Side-chain changes in a minibinder against an Immunity protein 40 domain

The starting design is an 84-residue minibinder built from helices and strands, and it has no reliably predicted position on its target, an Immunity protein 40 domain-containing protein from Enterobacterales. All structures and outcomes described here are computed by a structure prediction model, not measured, and real binding may differ.

Target sequence: MVNIMINKILELYARCGKSLLDNGLNDAVLPMSAANEILDLFTEANWTVLGGDVYQYENNEMRNFYADWYCNLTASGESCDYAREHLGKLRGDNIYVSFTIKN

Starting binder sequence: VIILILLALSDLERTGDGEVRREFDYRADGEIRRVTVTFTTDDRDRVTVTVADHTFTYDADTLDLNDIAANIQGALRELAAAGR

Co-folded model of the target and the binder:
Amino acid sequence: MVNIMINKILELYARCGKSLLDNGLNDAVLPMSAANEILDLFTEANWTVLGGDVYQYENNEMRNFYADWYCNLTASGESCDYAREHLGKLRGDNIYVSFTIKN
Amino acid sequence: VIILILLALSDLERTGDGEVRREFDYRADGEIRRVTVTFTTDDRDRVTVTVADHTFTYDADTLDLNDIAANIQGALRELAAAGR
Repeated sequence: MVNIMINKILELYARCGKSLLDNGLNDAVLPMSAANEILDLFTEANWTVLGGDVYQYENNEMRNFYADWYCNLTASGESCDYAREHLGKLRGDNIYVSFTIKN
Repeated sequence: VIILILLALSDLERTGDGEVRREFDYRADGEIRRVTVTFTTDDRDRVTVTVADHTFTYDADTLDLNDIAANIQGALRELAAAGR
């Protein structure tokens, strides 16, 4: 069922996540301030980050920030480091990230 | 998709209600449509996922999130292809 790492991932999404369902997407986002924490959890869970999409929350709307990335690395830690490097280049207020993951 | 599935399964376990319903989107005929995906449990520690006419059953202790995601996505694609 759910292991300790998955519980921590779920708690982070419950605490500071937002749904993209009103944007027509079957996904959830986390604020940029949680990115390092969630990527550490993905690494510990051995989940691979295949890419992601970036949004800016403005006027109660999640707007596309047009800063998506793709990653062909198969090792969890390398893919998470790639994501961390990409996100570290971004600047803006109220930035949110959805991750495309494979466990 | 995987995060949404995890959230639904967590709520199913936490609440003890035996059923959780969540909306999923799909695209049909150029429109975004919404369908309810139902997650249920039974006394035998099994999880059943229902999407329209499709039902998938998993043992709770061996379920694979990638398989659930693939089955939901497949059912959504079939809804889209049928124009439903």

Each mutation is made in the best binder so far, called the incumbent, and the mutant is judged against it. Target residues are always identified as such, and all others belong to the binder.

Ile3→Met, in the first helix, is predicted to be deleterious. It exchanges a branched hydrophobic side chain for a longer, more flexible one. Neither design can be placed on the target with confidence, so no contact explains the difference, and Ile3 stays.

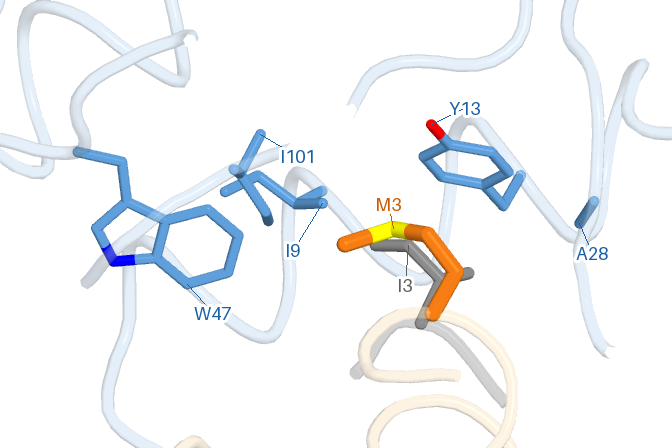
Ile3→Met, with the old side chain in gray, the new one in orange, and target residues including Tyr13, Trp47 and Ile101 in blue. Throughout, dashed lines are the polar contacts of just the one model drawn; some don't hold up in repeat predictions, and the text doesn't count them.

The Leu6→Tyr mutant, altered in the same helix, is predicted to bind worse. Tyrosine brings a bulky ring and a polar hydroxyl to an aliphatic position, but the binder's placement remains too uncertain to show whether either is responsible.

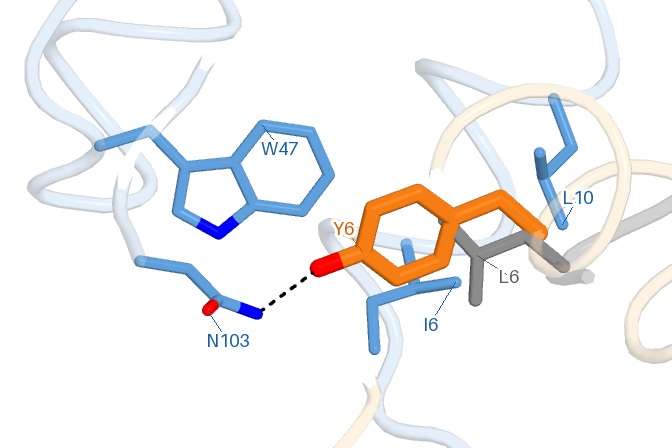
Leu6→Tyr with target Ile6, Leu10, Trp47 and Asn103.

In the first strand, Glu23→Asn is predicted to be neutral. Shortening the side chain and removing its negative charge leaves the binding mode unresolved, and the starting design remains the incumbent.

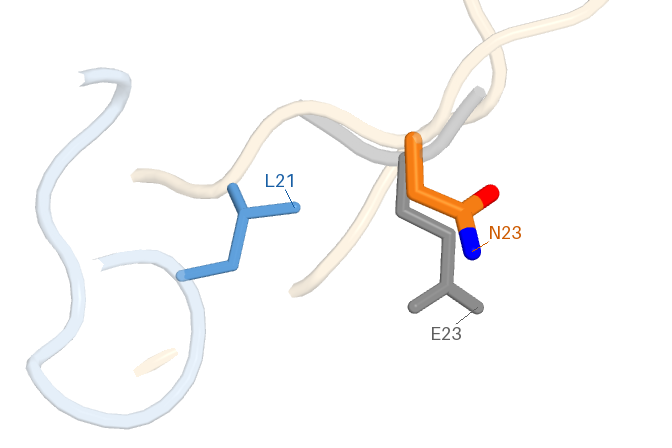
Glu23→Asn with target Leu21.

Leu6→Val is predicted to be deleterious, again with no dependable contacts to interpret. Both a larger and a smaller replacement have now fared worse, which suggests that leucine's size and shape suit this helical position.

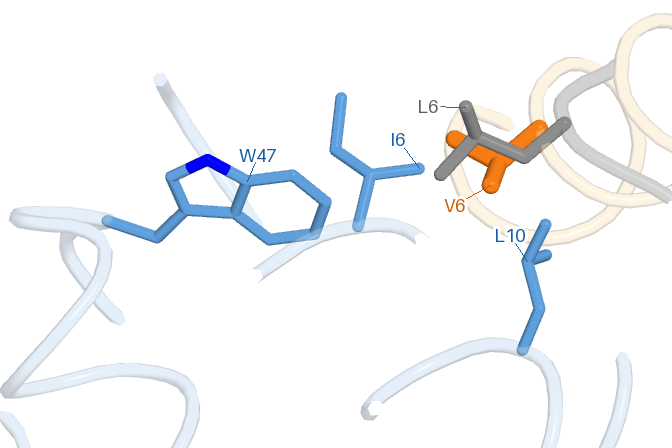
Leu6→Val with target Ile6, Leu10 and Trp47.

With Val1→His, in the loop at the amino terminus, the design is predicted to bind worse. A polar ring replaces a small hydrophobic group, but without a settled arrangement of the two chains the cause remains open.

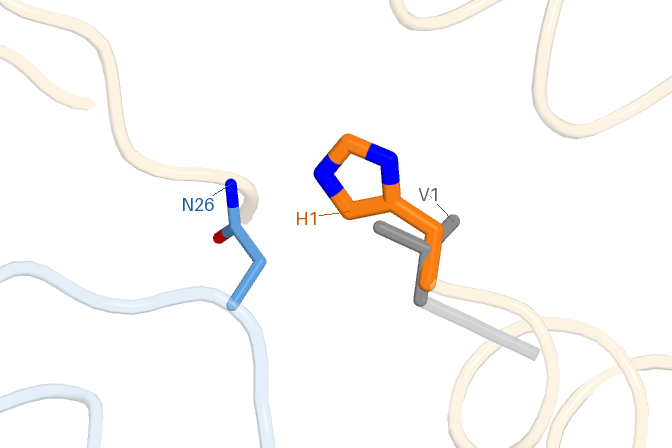
Val1→His with target Asn26.

Leu7→Met, in the first helix, is predicted to be strongly beneficial. The binder now takes up a well-defined position, with Met7 lying against target Tyr13. Methionine is unbranched and flexible, and its polarizable sulfur interacts favorably with aromatic rings, so it may fit against this tyrosine in a way that the forked end of leucine cannot. The mutant becomes the incumbent, and Met7 is carried forward.

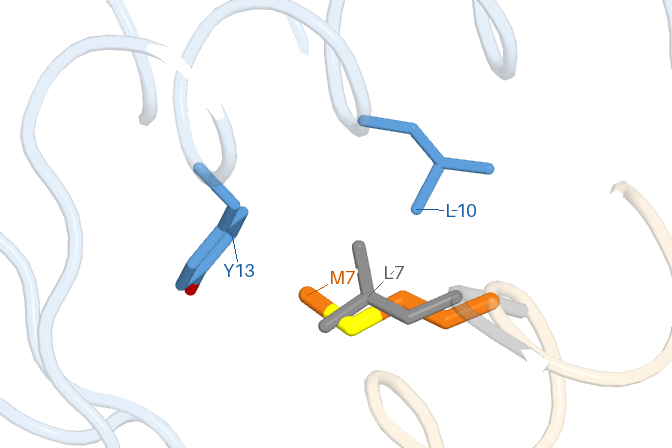
Leu7→Met with target Leu10 and Tyr13.

On this background, the Val1→Asn mutant is predicted to bind far worse. In the incumbent, the backbone of Val1 forms a hydrogen bond with the backbone of target Asn26, whereas the mutant has no clear placement at all. Asparagine has the same backbone groups, so the effect is probably indirect. Taken with the histidine result, it suggests that a compact nonpolar side chain helps to position the end of the chain.

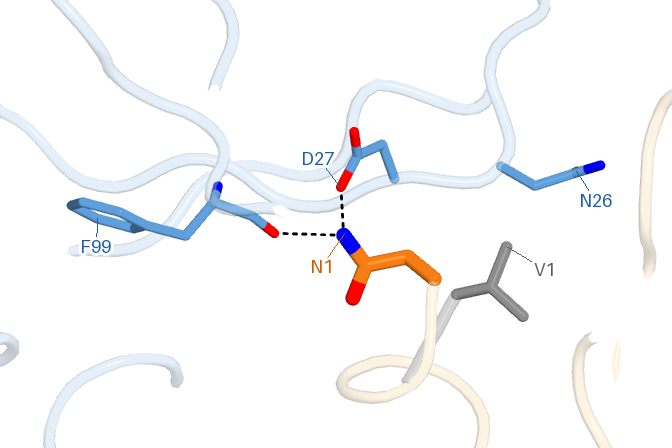
Val1→Asn with target Asn26, Asp27 and Phe99.

Asp25→Gln, in the first strand, is predicted to be deleterious. Asp25 rests against target Leu21 and Gly24, and its backbone forms a hydrogen bond to target Asn26. Glutamine keeps these contacts and adds hydrogen bonds to the backbone of target Leu21 and Gly24. Extra hydrogen bonds do not guarantee a better design, and here they may fail to repay the cost of accommodating a longer polar side chain.

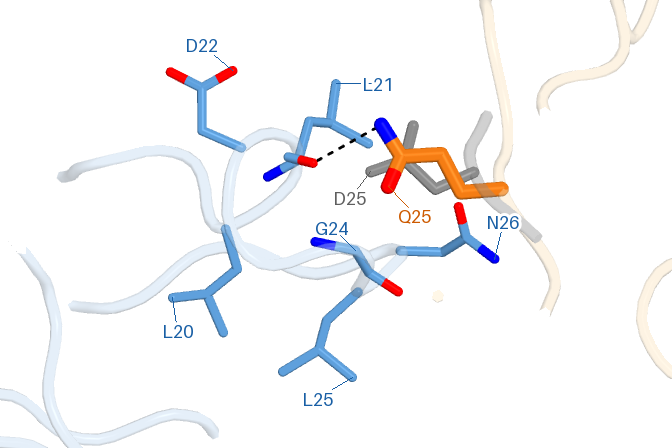
Asp25→Gln with target residues including Leu21, Gly24 and Asn26.

At the neighboring position, Phe24→Ser is predicted to be severely deleterious. The phenylalanine ring lies against target Asn26, and with serine in its place the complex is no longer predicted with confidence. A small hydroxyl-bearing side chain presumably cannot replace the broad surface of the ring.

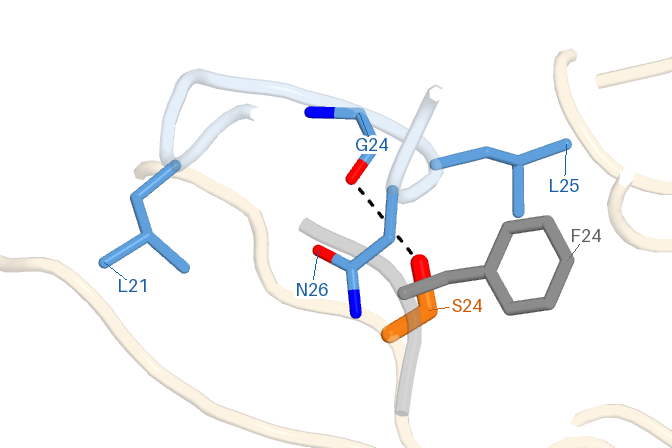
Phe24→Ser with target Leu21, Gly24, Leu25 and Asn26.

The second-strand mutant Ile32→Gln is predicted to bind worse. Like isoleucine, glutamine touches target Gly24, and it adds a hydrogen bond to that residue's backbone. Nearby, however, the salt bridge between binder Arg34 and target Asp22 is lost. Isoleucine, branched at its beta carbon, favors strand geometry and may help to keep the arginine in register with its partner.

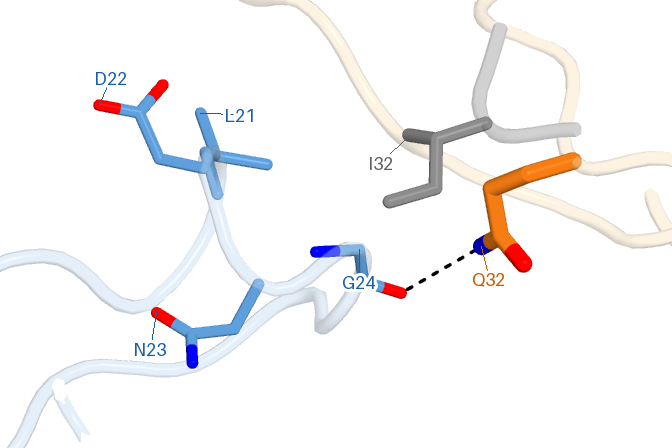
Ile32→Gln with target Leu21, Asp22, Asn23 and Gly24.

Glu13→Tyr, in the first helix, gives a design that is predicted to bind much worse. Glu13 only grazes target Val2, yet replacing it leaves the binder without a defined position. So light a contact does not explain so large an effect, although a rigid, uncharged ring may be a poor match for the target's amino terminus.

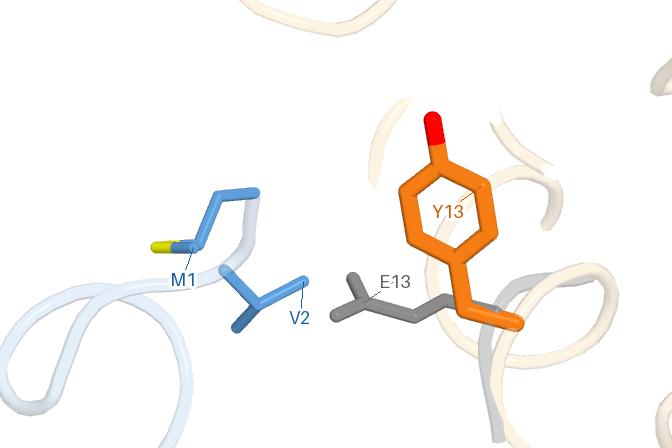
Glu13→Tyr with target Met1 and Val2.

Phe24→Leu is predicted to be strongly deleterious. As with serine, the arrangement that sets residue 24 against target Asn26 gives way to an uncertain one. Because leucine is itself a sizable nonpolar residue, hydrophobicity alone seems insufficient here, and the flat shape of the ring probably matters.

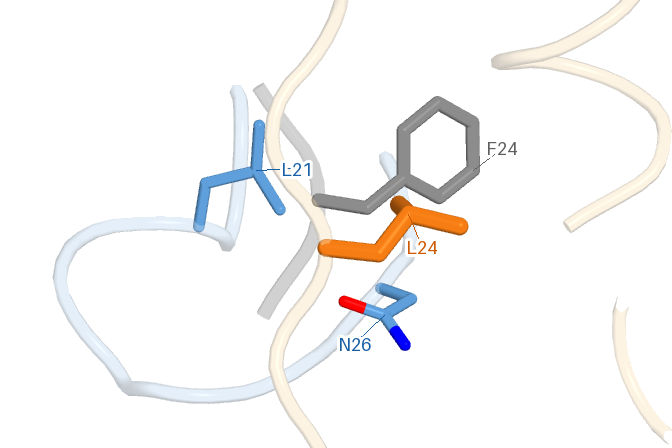
Phe24→Leu with target Leu21 and Asn26.

In the second helix, Leu65→Phe is predicted to be beneficial. Leucine contacts target Asn103, and phenylalanine keeps that contact while also reaching target Ile6, a suitable nonpolar partner for the ring. The first helix gains contacts too: Ser10 meets target Val2, Leu12 meets target Met1, and Glu13 forms a hydrogen bond to the backbone of target Met1. The larger side chain may therefore help to seat the whole amino-terminal segment of the target. This mutant, carrying Met7 and Phe65, becomes the incumbent.

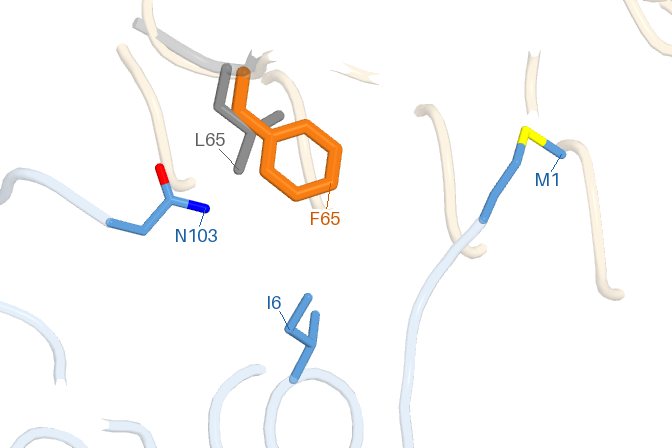
Leu65→Phe with target Met1, Ile6 and Asn103.

The Phe65→Met mutant is predicted to bind worse. Methionine, like the original leucine, touches target Asn103 but misses target Ile6. The contacts of Ile3 with target Ile101, Ser10 with target Val2 and Leu12 with target Met1 also disappear. Both aliphatic residues thus fall short of phenylalanine, supporting the idea that the ring's breadth is needed to span this site.

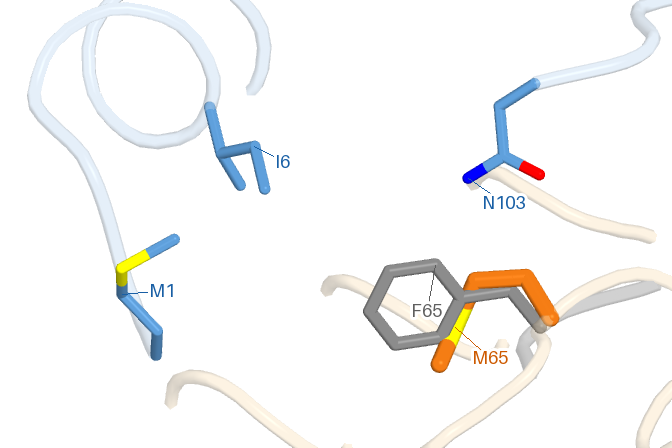
Phe65→Met with target Met1, Ile6 and Asn103.

Phe24→Tyr is predicted to be deleterious. The ring still lies against target Asn26, but contacts shift elsewhere. Leu9 takes over from Leu12 against target Met1, Glu13 loses its hydrogen bond to that residue's backbone, and Asp25 parts from target Leu21. The penalty is milder than those seen with serine and leucine, as would be expected if the ring is useful but the added hydroxyl disturbs the binder's seating.

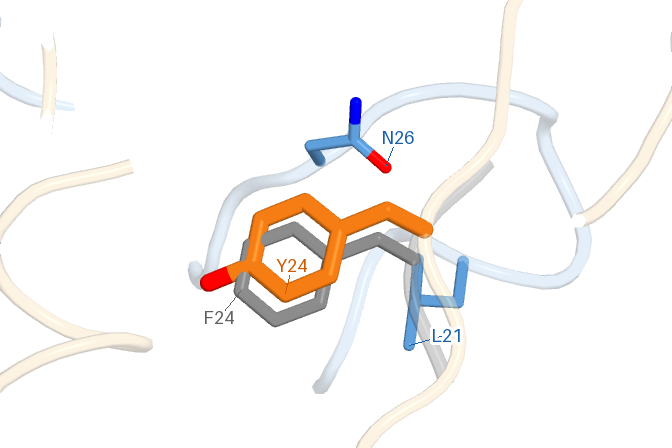
Phe24→Tyr with target Leu21 and Asn26.

Thr41→Leu, in the second strand, is predicted to be neutral. Either side chain makes only glancing contact with target Met1, so the added hydrophobic surface apparently finds little to cover. The incumbent keeps Thr41.

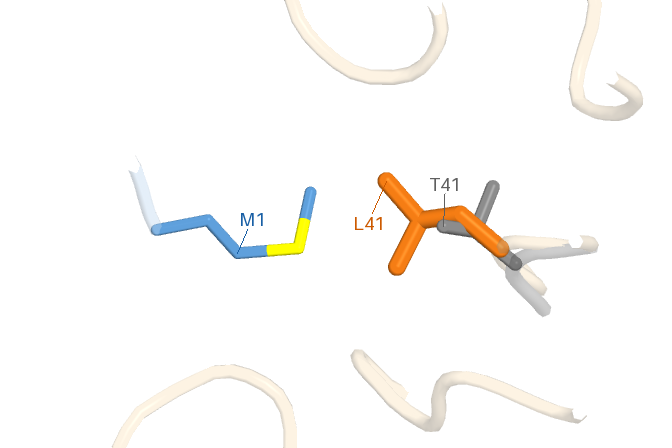
Thr41→Leu with target Met1.

With Asp25→Ala, the design is predicted to bind better. Alanine gives up the contact with target Leu21 but stays against target Gly24, and its backbone keeps the hydrogen bond to target Asn26. In the second strand, Ile32 gains a contact with target Asn23, while Arg34 now leans on target Leu21 instead of hydrogen-bonding to its backbone. Removal of the charge is unlikely to be the whole explanation, since glutamine also removes it and fares worse. More plausibly, a small side chain lets the strands settle against this part of the target. Ala25 joins Met7 and Phe65 in the new incumbent.

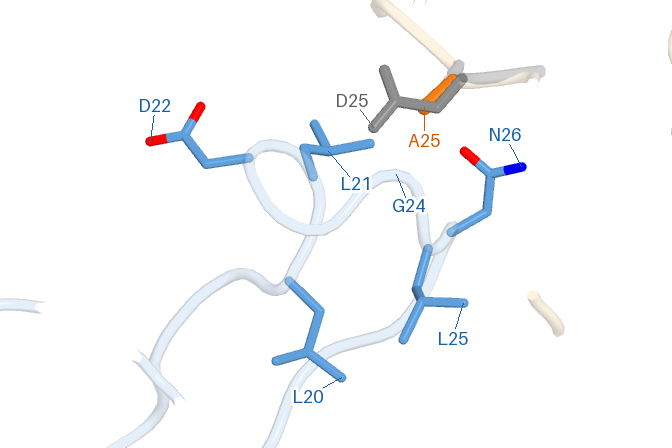
Asp25→Ala with target residues including Leu21, Gly24 and Asn26.

The Phe24→Thr mutant is predicted to bind far worse. Threonine replaces the ring's packing against target Asn26 with a hydrogen bond to the same residue. Meanwhile Glu23 comes into contact with target Leu21, and Leu12 loses touch with target Met1. Threonine is well suited to strands, so the likelier cause is the missing aromatic surface, for which the hydrogen bond appears to be a poor substitute.

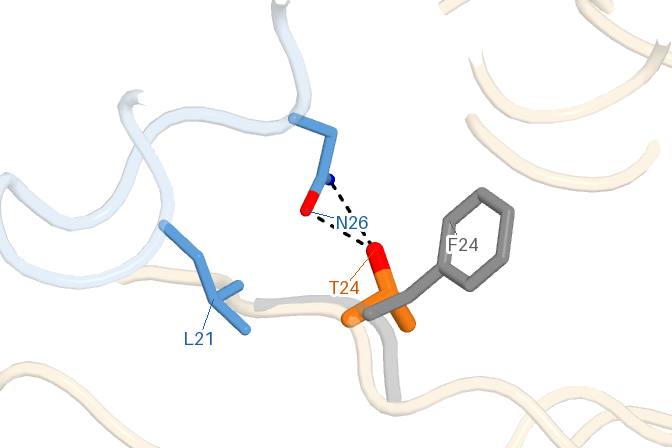
Phe24→Thr with target Leu21 and Asn26.

Thr41→Leu, now made alongside Ala25, is again predicted to be neutral. Residue 41 still only brushes target Met1, and a new contact between binder Ala60 and that methionine brings no clear advantage. The mutation is not retained.

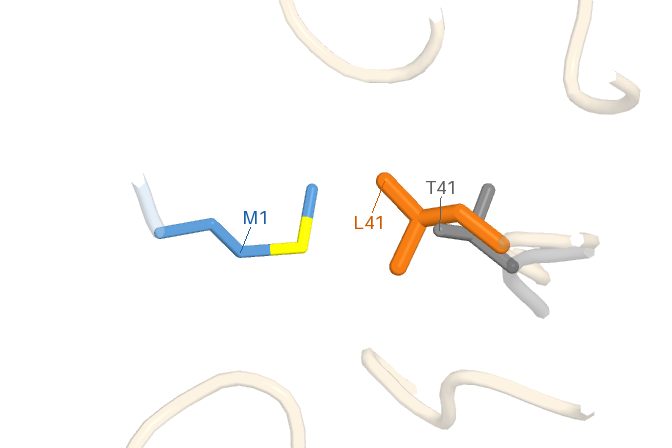
Thr41→Leu shown with target Met1.

The best design overall is Leu7→Met/Asp25→Ala/Leu65→Phe. It is predicted to bind far better than the starting design, and its interface is modelled with confidence.

Final binder sequence: VIILILMALSDLERTGDGEVRREFAYRADGEIRRVTVTFTTDDRDRVTVTVADHTFTYDADTLDFNDIAANIQGALRELAAAGR

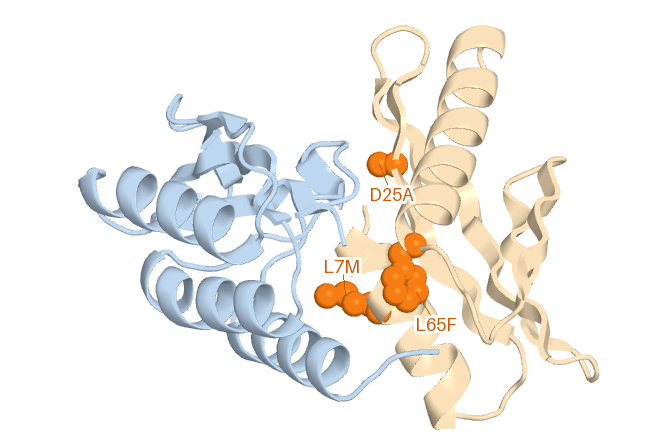
The whole final complex, with the target in pale blue, the binder in pale orange, and the side chains changed by Leu7→Met/Asp25→Ala/Leu65→Phe as orange spheres.

Against this target, the predictions favor nonpolar side chains of particular shapes over the helical surface. A flexible methionine at binder position 7 meets target Tyr13, as does Ile3, while Leu6 lies against target Ile6, Leu10 and Trp47. The preferences at positions 3 and 6 are less certain, because they were tested only before the binder had a defined placement. At position 65, phenylalanine spans target Ile6 and Asn103 where leucine and methionine do not. Position 13 favors glutamate over tyrosine, and in the final model that glutamate forms hydrogen bonds to the backbone of target Met1 and Val2.

Along the target segment from Leu21 to Asp27, the predictions favor close packing supported by backbone hydrogen bonds. This calls for a compact valine at binder position 1 and an unsubstituted phenylalanine ring at 24, both against target Asn26. It also calls for a small alanine at 25 and a branched isoleucine at 32, both against target Gly24, with Arg34 placed to pair with target Asp22. The changes to avoid are removing or hydroxylating the ring at 24 and introducing the polar replacements tried at 1, 25 and 32, which are predicted to bind worse even where they add hydrogen bonds.